Engineer: The target is the gntR-type HTH domain of Bacillus subtilis GabR: DYIYQQIYQKLKKEILSRNLLPHSKVPSKRELAENLKVSVNSVNSAYQQLLAEGYLYAIERKGFFVEEL

The starting antibody Fv, numbered sequentially along each chain, is: VH: EVQLLESGGGLVQPGGSLRLSCAASGFTLSSYEMSWVRQAPGKGLEWVSSISRVFSVTYYADSVKGRFTISRDNSKNTLYLQMNSLRAEDTAVYYCARIFERAPYYPRYFDVWGQGTTVTVSS VL: QAVLTQPASLSASPGASASLTCTLRSGFNVGDDHIYWYQQKPGSPPQYLLRYFSDSDKQQGSGVPSRFSGSKDASANAGILLISGLQSEDEADYYCMIEDDNIWVFGGGTKLTVL

Predicted structure:
């Protein structure tokens, strides 16, 4: 199983269960990649899919946040 | 009642190591992002490190990166700060703090503070 | 250059008002950030006072008197803590703070003296 899939599924679960409330900040891509010892590209792929599916939004220089669903 | 209690401070020589603990009561520590904030004698507040609740992602100020490690033990409801390669400028009161983020528009601030534990690094 | 700059000290008389500034460095826009304020009395940990983003998006800390309020001066790129009706217990150090992508930055603090 790919790291991207694990990151994506974990965040999606936290958002849908409301453990991450709307407008909560998710970890920065670089720090998450460093902590998981994976490429930033893998983290970015998960975040881009969550963005595309409407679970996250981005604010330049502030990071990624949970969308209001 | 929500409380944070730091321990483990003391006198240590430059280059030494020390581990700080922060016991949480009245809440589940793993449900919050947690931080260490320090204050050198007669100086202002300086954020040191945080650990996120999702993925336990660790963040460090540039001044401590590579020397300090934040961690937690959920079974003991305790936050830790492992400090290695200590320098005189690390002398400070170290506060454990909880990050509040339960608002619809991403405000994030330190809502609960411990009383602090003092670390003195001197020859 | 420090991200947040506060004057080191400020004095004001009882019953007067004090206006504490927190200026953001060039490259930051005060309109983009919540400005958080903390009070610290000698020998005690800091306590959260309030935050200000806009008049419609602000929050007073629990138990914090209404004479404490926040605002912004966009032309100065600064957050402002206003303390009206100054009392002797308001004598303390005051810190502003912002959060920037999981990095927390404090100002240097202002020592407020009430005399």
């Amino acid at each position: 199983d790919y790291i991207y899939q694990q990151i994506y599924q974990k965040l999606k679960k936290e958002i849908l269960s409301r453990n991450l409330l709307p407008h909560s900040k998710v970890p920065s891509k670089r720090e998450l990649a460093e902590n998981l010892k994976v490429s930033v590209n893998s983290v970015n792929s998960a975040y881009q899919q969550l963005l595309a599916e409407g679970y996250l939004y981005a604010i330049e220089r502030k990071g990624f946040f949970v969308e209001e669903l | 009642e929500v409380q944070l209690l730091e321990s483990g401070g003391g006198l240590v020589q430059p280059g030494g190591s020390l581990r700080l603990s922060c016991a949480a009561s009245g809440f589940t520590l793993s449900s919050y992002e947690m931080s260490w904030v320090r204050q050198a004698p007669g100086k202002g507040l300086e954020w040191v490190s945080s650990i996120s609740r999702v993925f336990s992602v660790t963040y460090y100020a540039d001044s401590v990166k590579g020397r300090f490690t934040i961690s937690r033990d959920n079974s003991k409801n305790t936050l830790y700060l492992q400090m290695n390669s200590l320098r005189a400028e690390d002398t400070a009161v170290y506060y454990c703090a909880r990050i509040f983020e339960r608002a619809p528009y991403y405000p994030r601030y330190f809502d609960v503070w411990g009383q602090g534990t003092t670390v003195t690094v001197s020859s | 250059q420090a991200v947040l700059t506060q004057p080191a000290s400020l004095s004001a008389s009882p019953g007067a008002s004090a206006s504490l500034t927190c200026t953001l460095r060039s490259g930051f826009n005060v309109g983009d950030d919540h400005i958080y304020w903390y009070q610290q009395k000698p020998g005690s940990p800091p306590q959260y006072l309030l935050r200000y983003f806009s008049d419609s998006d602000k929050q007073q800390g629990s138990g914090v008197p209404s004479r404490f309020s926040g605002s912004k001066d966009a032309s100065a790129n600064a957050g402002i803590l206003l303390i009206s009706g100054l009392q002797s217990e308001d004598e303390a150090d005051y810190y502003c703070m912002i959060e920037d992508d999981n990095i927390w930055v404090f100002g240097g603090g202002t020592k407020l003296t009430v005399l």

Analyst: Every structure here, and every verdict on binding, is computed rather than measured.

Engineer: The first step makes two heavy swaps, R to G at position 102 and R to W at position 108. What happens?

Analyst: Predicted binding is weaker. G102 gives up a faint contact with target L21, while W108 extends beyond target K25 to H23, S24 and F65. That wider contact doesn't explain the decline.

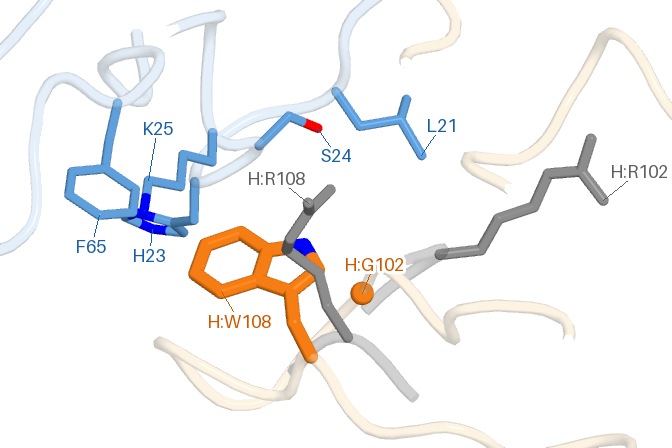
Heavy R to G at position 102 and R to W at position 108, old side chains gray and new orange, with target L21, K25 and F65 in blue. Here and below, any dashes link polar atoms that lie close in one sampled model; the text counts only contacts that most of the models share.

Engineer: What about heavy V to L at position 57?

Analyst: It is far inferior by the score. V57 nestles against target P27, E31, L32 and N35. With leucine, the complex can't be modelled reliably, so crowding is only a guess.

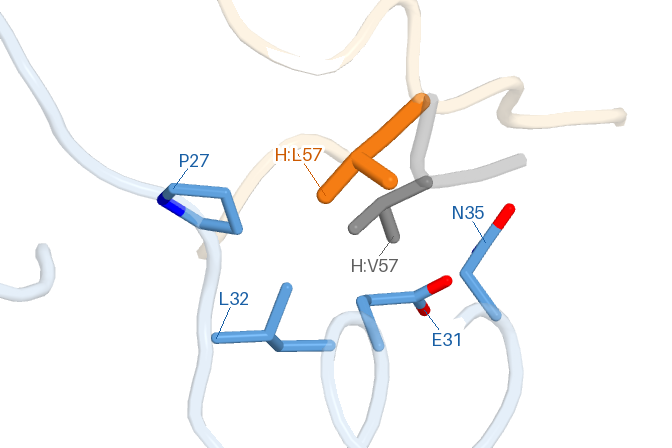
Heavy V to L at position 57, with target P27, E31, L32 and N35.

Engineer: Next come heavy R to Q at position 53, Y to R at position 105 and Y to G at position 106, plus light E to T at position 99.

Analyst: Predicted binding is much stronger, and this becomes the parent sequence. Heavy Q53 keeps the hydrogen bond to target N19's backbone. Heavy R105 and light T99 replace glancing contacts with backbone hydrogen bonds to target Y57 and K62, respectively. Removing heavy Y106's ring from target I59 and F65 may let the loop settle differently, but no single swap can be credited.

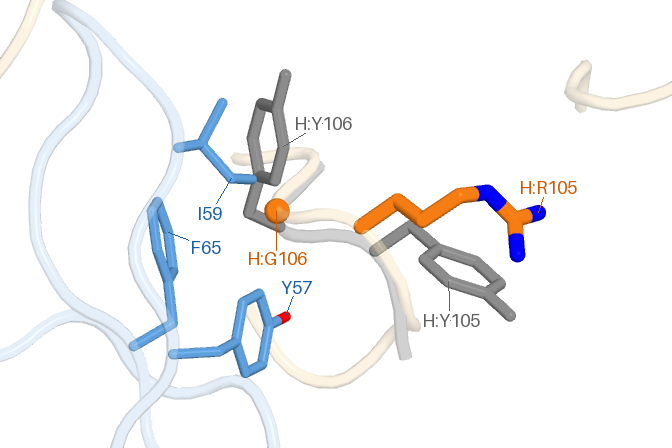
Heavy Y to R at position 105 and Y to G at position 106 near target Y57, I59 and F65, with the old binder overlaid on the new pose.

Engineer: And heavy P to S at position 104 with light N to D at position 102?

Analyst: That pair is expected to hurt. Serine, like proline, rests on target H23. Light D102 gains a salt bridge to target K25 and hydrogen bonds to S28, but heavy Y59 loses its own bond to that serine, possibly through competition.

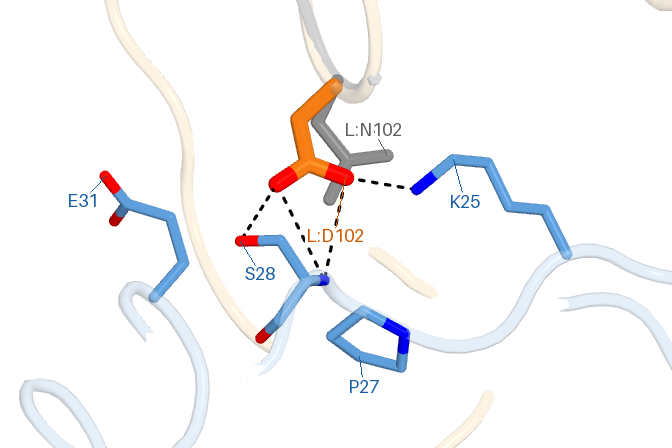
Light N to D at position 102, with target K25 and S28.

Engineer: Suppose light N to D at position 102 joins heavy V to L at position 54, R to G at position 102 and R to W at position 108.

Analyst: The result is far inferior by the score. Heavy L54 keeps valine's contacts and adds target E14, but heavy G102 lets go of target L21. Light D102 takes over light D101's salt bridge to target K25 and sits near the like-charged E31. The blame can't be apportioned.

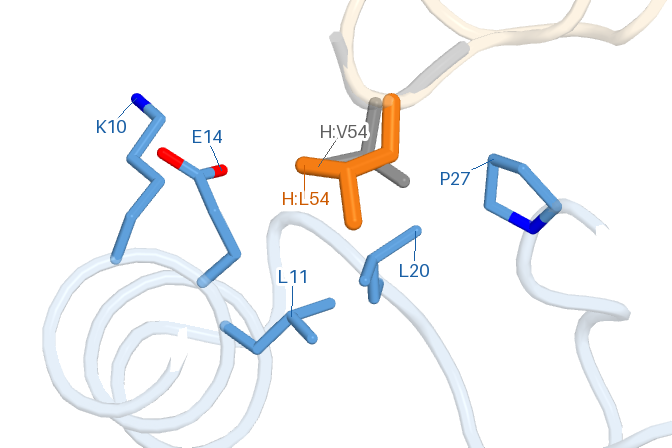
Heavy V to L at position 54, with target L11, E14, L20 and P27.

Engineer: What does heavy P to S at position 104 do alone?

Analyst: Predicted binding is about the same, so the parent sequence stays. Both residues lie against target H23, suggesting that the proline ring is dispensable there.

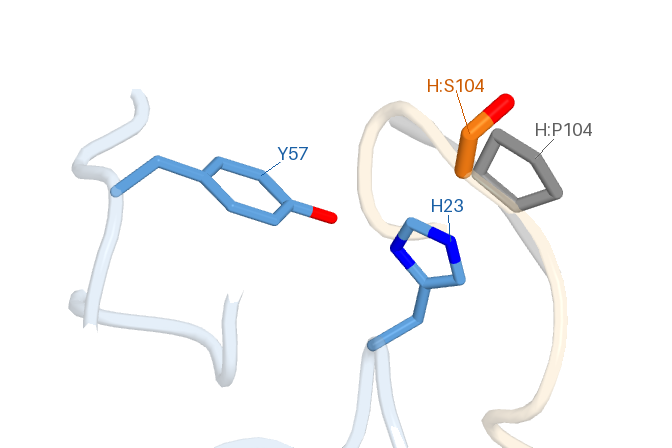
Heavy P to S at position 104, with target H23 and Y57.

Engineer: And that swap together with heavy R to G at position 102?

Analyst: Now predicted binding is much weaker. Arginine's packing against target L21 disappears, and heavy S104 only grazes target H23. Since serine alone is tolerated, glycine looks responsible, perhaps by loosening a loop already missing that proline.

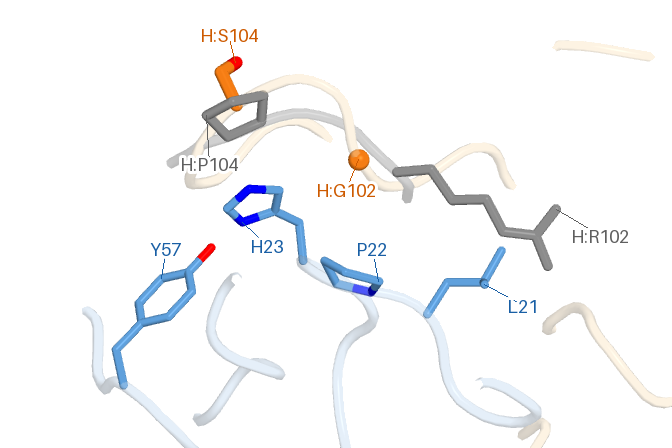
Heavy R to G at position 102 and P to S at position 104, with target L21, P22 and H23.

Engineer: What if heavy P to S at position 104 accompanies heavy R to W at position 108 instead?

Analyst: That is expected to hurt badly. Tryptophan retains target K25 and F65 and adds S24, but heavy E101 and R105 lose their hydrogen bonds to target K25 and Y57. The bulky ring may displace its neighbours.

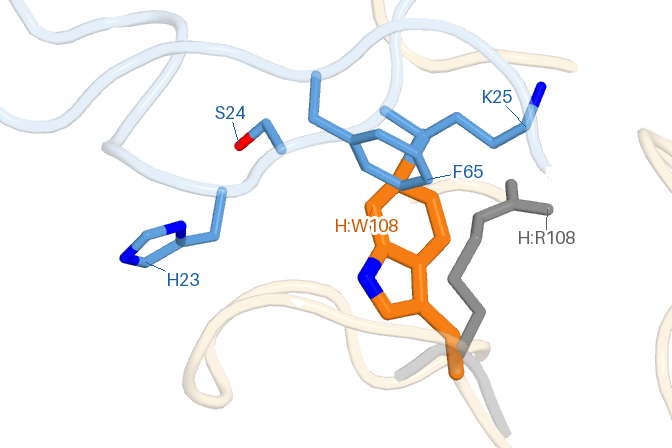
Heavy R to W at position 108, with target S24, K25 and F65.

Engineer: How does heavy Y to T at position 59 fare?

Analyst: It is slightly superior by the score and becomes the parent sequence. Threonine still touches target E31 but drops the hydrogen bond to S28's backbone. Heavy T58 regains hydrogen bonds to target N35, which may compensate.

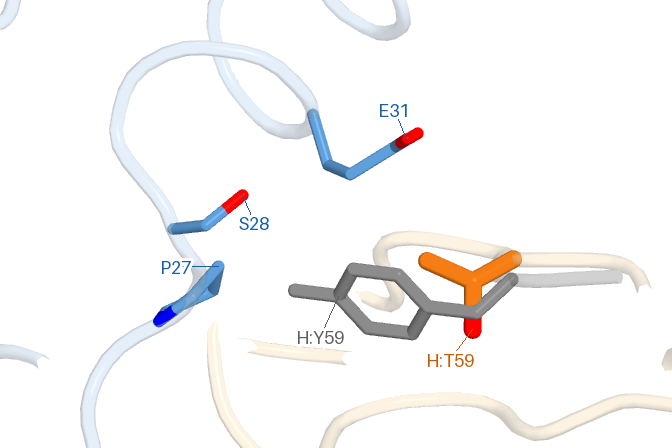
Heavy Y to T at position 59, with target S28 and E31.

Engineer: The next step is heavy V to S at position 57.

Analyst: Predicted binding is slightly weaker. Serine hydrogen-bonds to target E31 and N35 but no longer reaches L32. The polar gains apparently don't quite repay the lost hydrophobic contact.

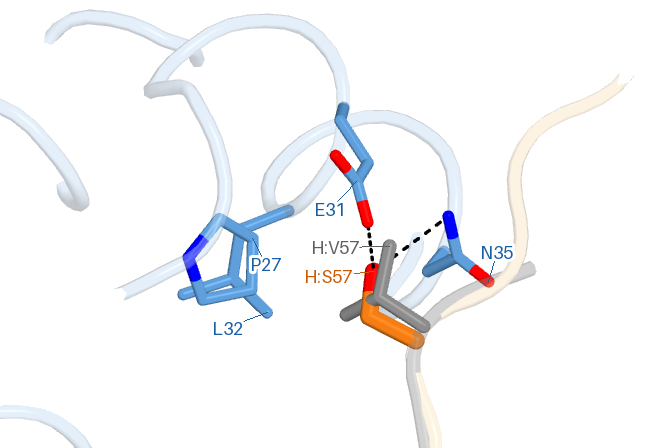
Heavy V to S at position 57, with target E31, L32 and N35.

Engineer: What of heavy Q to N at position 53 with heavy E to Q at position 101?

Analyst: They are far inferior by the score. N53, one carbon shorter, loses the hydrogen bond to target N19. Heavy Q101 still bonds to target K25's backbone but loses a backbone pairing with S24. Either loss could matter.

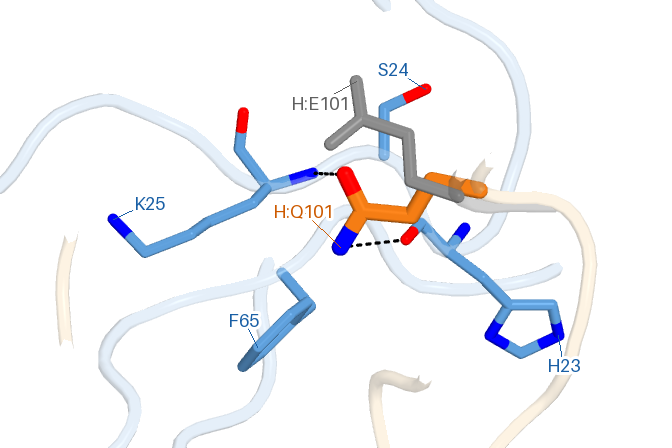
Heavy E to Q at position 101, with target H23, S24 and K25.

Engineer: Then heavy F to L at position 55 with heavy E to W at position 101?

Analyst: Predicted binding is much weaker. Leucine keeps target K10 and L32 but misses I7 and L11, which the phenyl ring covers. Tryptophan forfeits the bond to target K25's backbone. Both plausibly contribute.

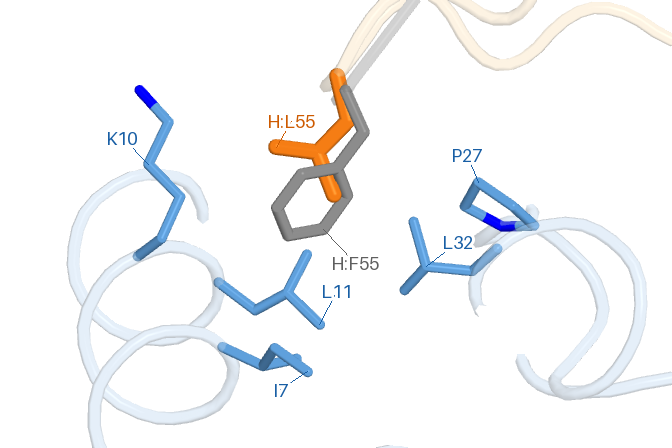
Heavy F to L at position 55, with target I7, K10, L11 and L32.

Engineer: How about light N to D at position 102 by itself?

Analyst: It is roughly level by the score and isn't kept. Aspartate keeps a hydrogen bond to target S28, loses one to K25 and forms a salt bridge with R30. Repulsion from target E31 may cancel any gain.

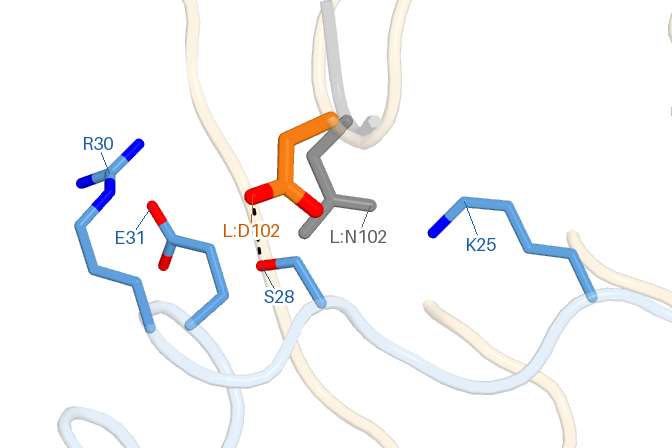
Light N to D at position 102, with target K25, S28, R30 and E31.

Engineer: Now take heavy T to Y at position 59 and heavy P to V at position 107.

Analyst: Together they are expected to help slightly, and both enter the parent sequence. The restored tyrosine bonds to target S28's backbone again, while heavy T58 releases target N35. Neither proline nor valine makes steady target contact, so any benefit from V107 is presumably indirect, perhaps through loop shape.

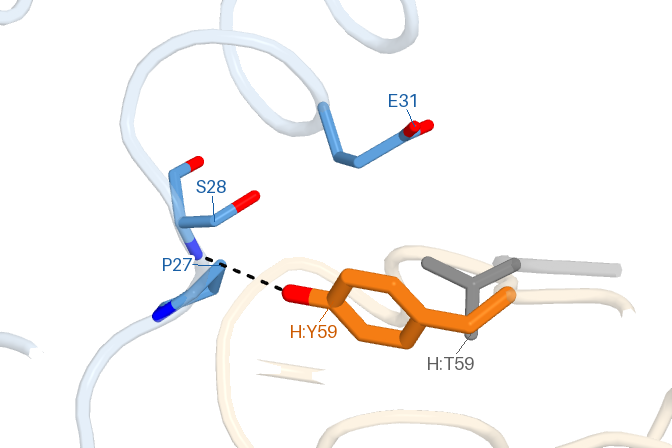
Heavy T to Y at position 59, with target S28 and E31.

Engineer: What does heavy E to Q at position 101 do alone?

Analyst: Predicted binding is essentially unchanged, so glutamate stays. Both residues touch target S24 and hydrogen-bond to K25's backbone, which needs no charge. That casts suspicion on heavy N53 in the earlier pair, although the parent sequence differs.

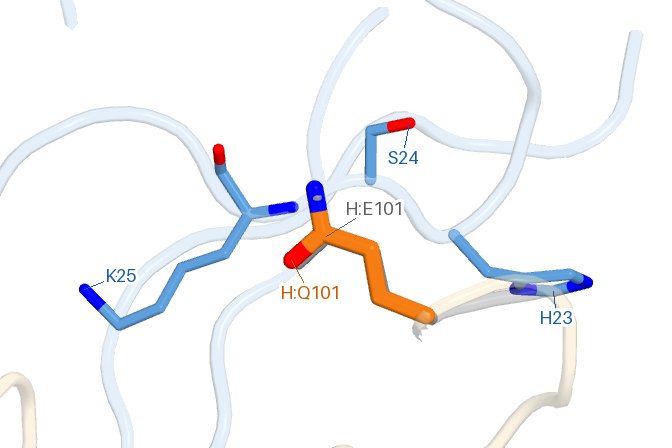
Heavy E to Q at position 101, with target S24 and K25.

Engineer: Consider heavy Q to Y at position 53 and R to K at position 108, with light F to Y at position 28 and D to W at position 101.

Analyst: That set is far inferior by the score, with no trustworthy structure to explain why. Tryptophan cannot reproduce light D101's salt bridge to target K25, but the other swaps may matter too.

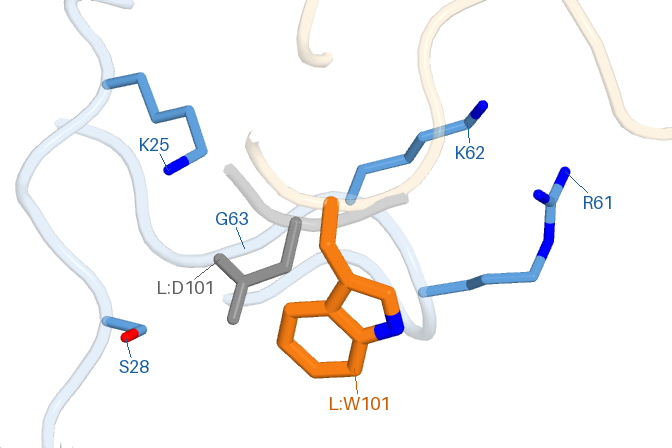
Light D to W at position 101, with target K25, R61 and K62.

Engineer: And heavy V to K at position 54?

Analyst: It is expected to hurt. Lysine gains a salt bridge to target E14 and keeps L20, but abandons L11 and P27. This patch seems to value hydrophobic packing over a charge pair.

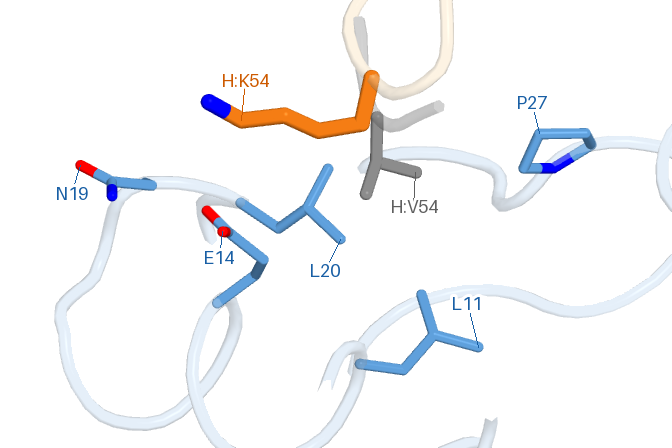
Heavy V to K at position 54, with target L11, E14, L20 and P27.

Engineer: Which design comes out best overall?

Analyst: The one carrying heavy Q53, R105, G106 and V107 with light T99, whose predicted binding is much stronger than at the start: VH: EVQLLESGGGLVQPGGSLRLSCAASGFTLSSYEMSWVRQAPGKGLEWVSSISQVFSVTYYADSVKGRFTISRDNSKNTLYLQMNSLRAEDTAVYYCARIFERAPRGVRYFDVWGQGTTVTVSS VL: QAVLTQPASLSASPGASASLTCTLRSGFNVGDDHIYWYQQKPGSPPQYLLRYFSDSDKQQGSGVPSRFSGSKDASANAGILLISGLQSEDEADYYCMITDDNIWVFGGGTKLTVL

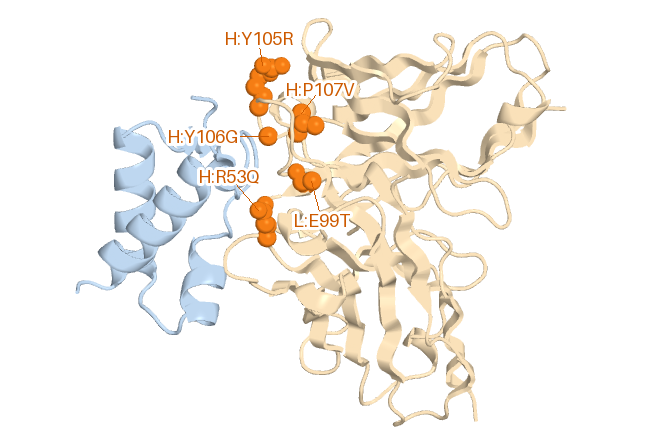
The whole final complex, target pale blue and binder pale orange, with side chains that differ from the start as orange spheres.

Engineer: So what does this target want from a binder?

Analyst: The predictions favor hydrophobic heavy V54, F55 and V57 over the patch formed by target L11, L20, P27 and L32. Around it, they favor side chains that can hydrogen-bond to the target's backbone: heavy Q53 to N19, heavy E101 or Q101 to K25 and, less critically, heavy Y59 to S28. Long arginines at heavy positions 102 and 108 lie along target L21 and along K25 and F65, respectively. Acidic light D33 and D101 pair with target K62 and K25, while heavy R105 and light T99 bond through their backbones.

The predictions argue against leucine at heavy position 57, lysine at heavy position 54, and combinations containing heavy G102 or W108. They also discourage trading hydrophobic packing for extra polar contacts.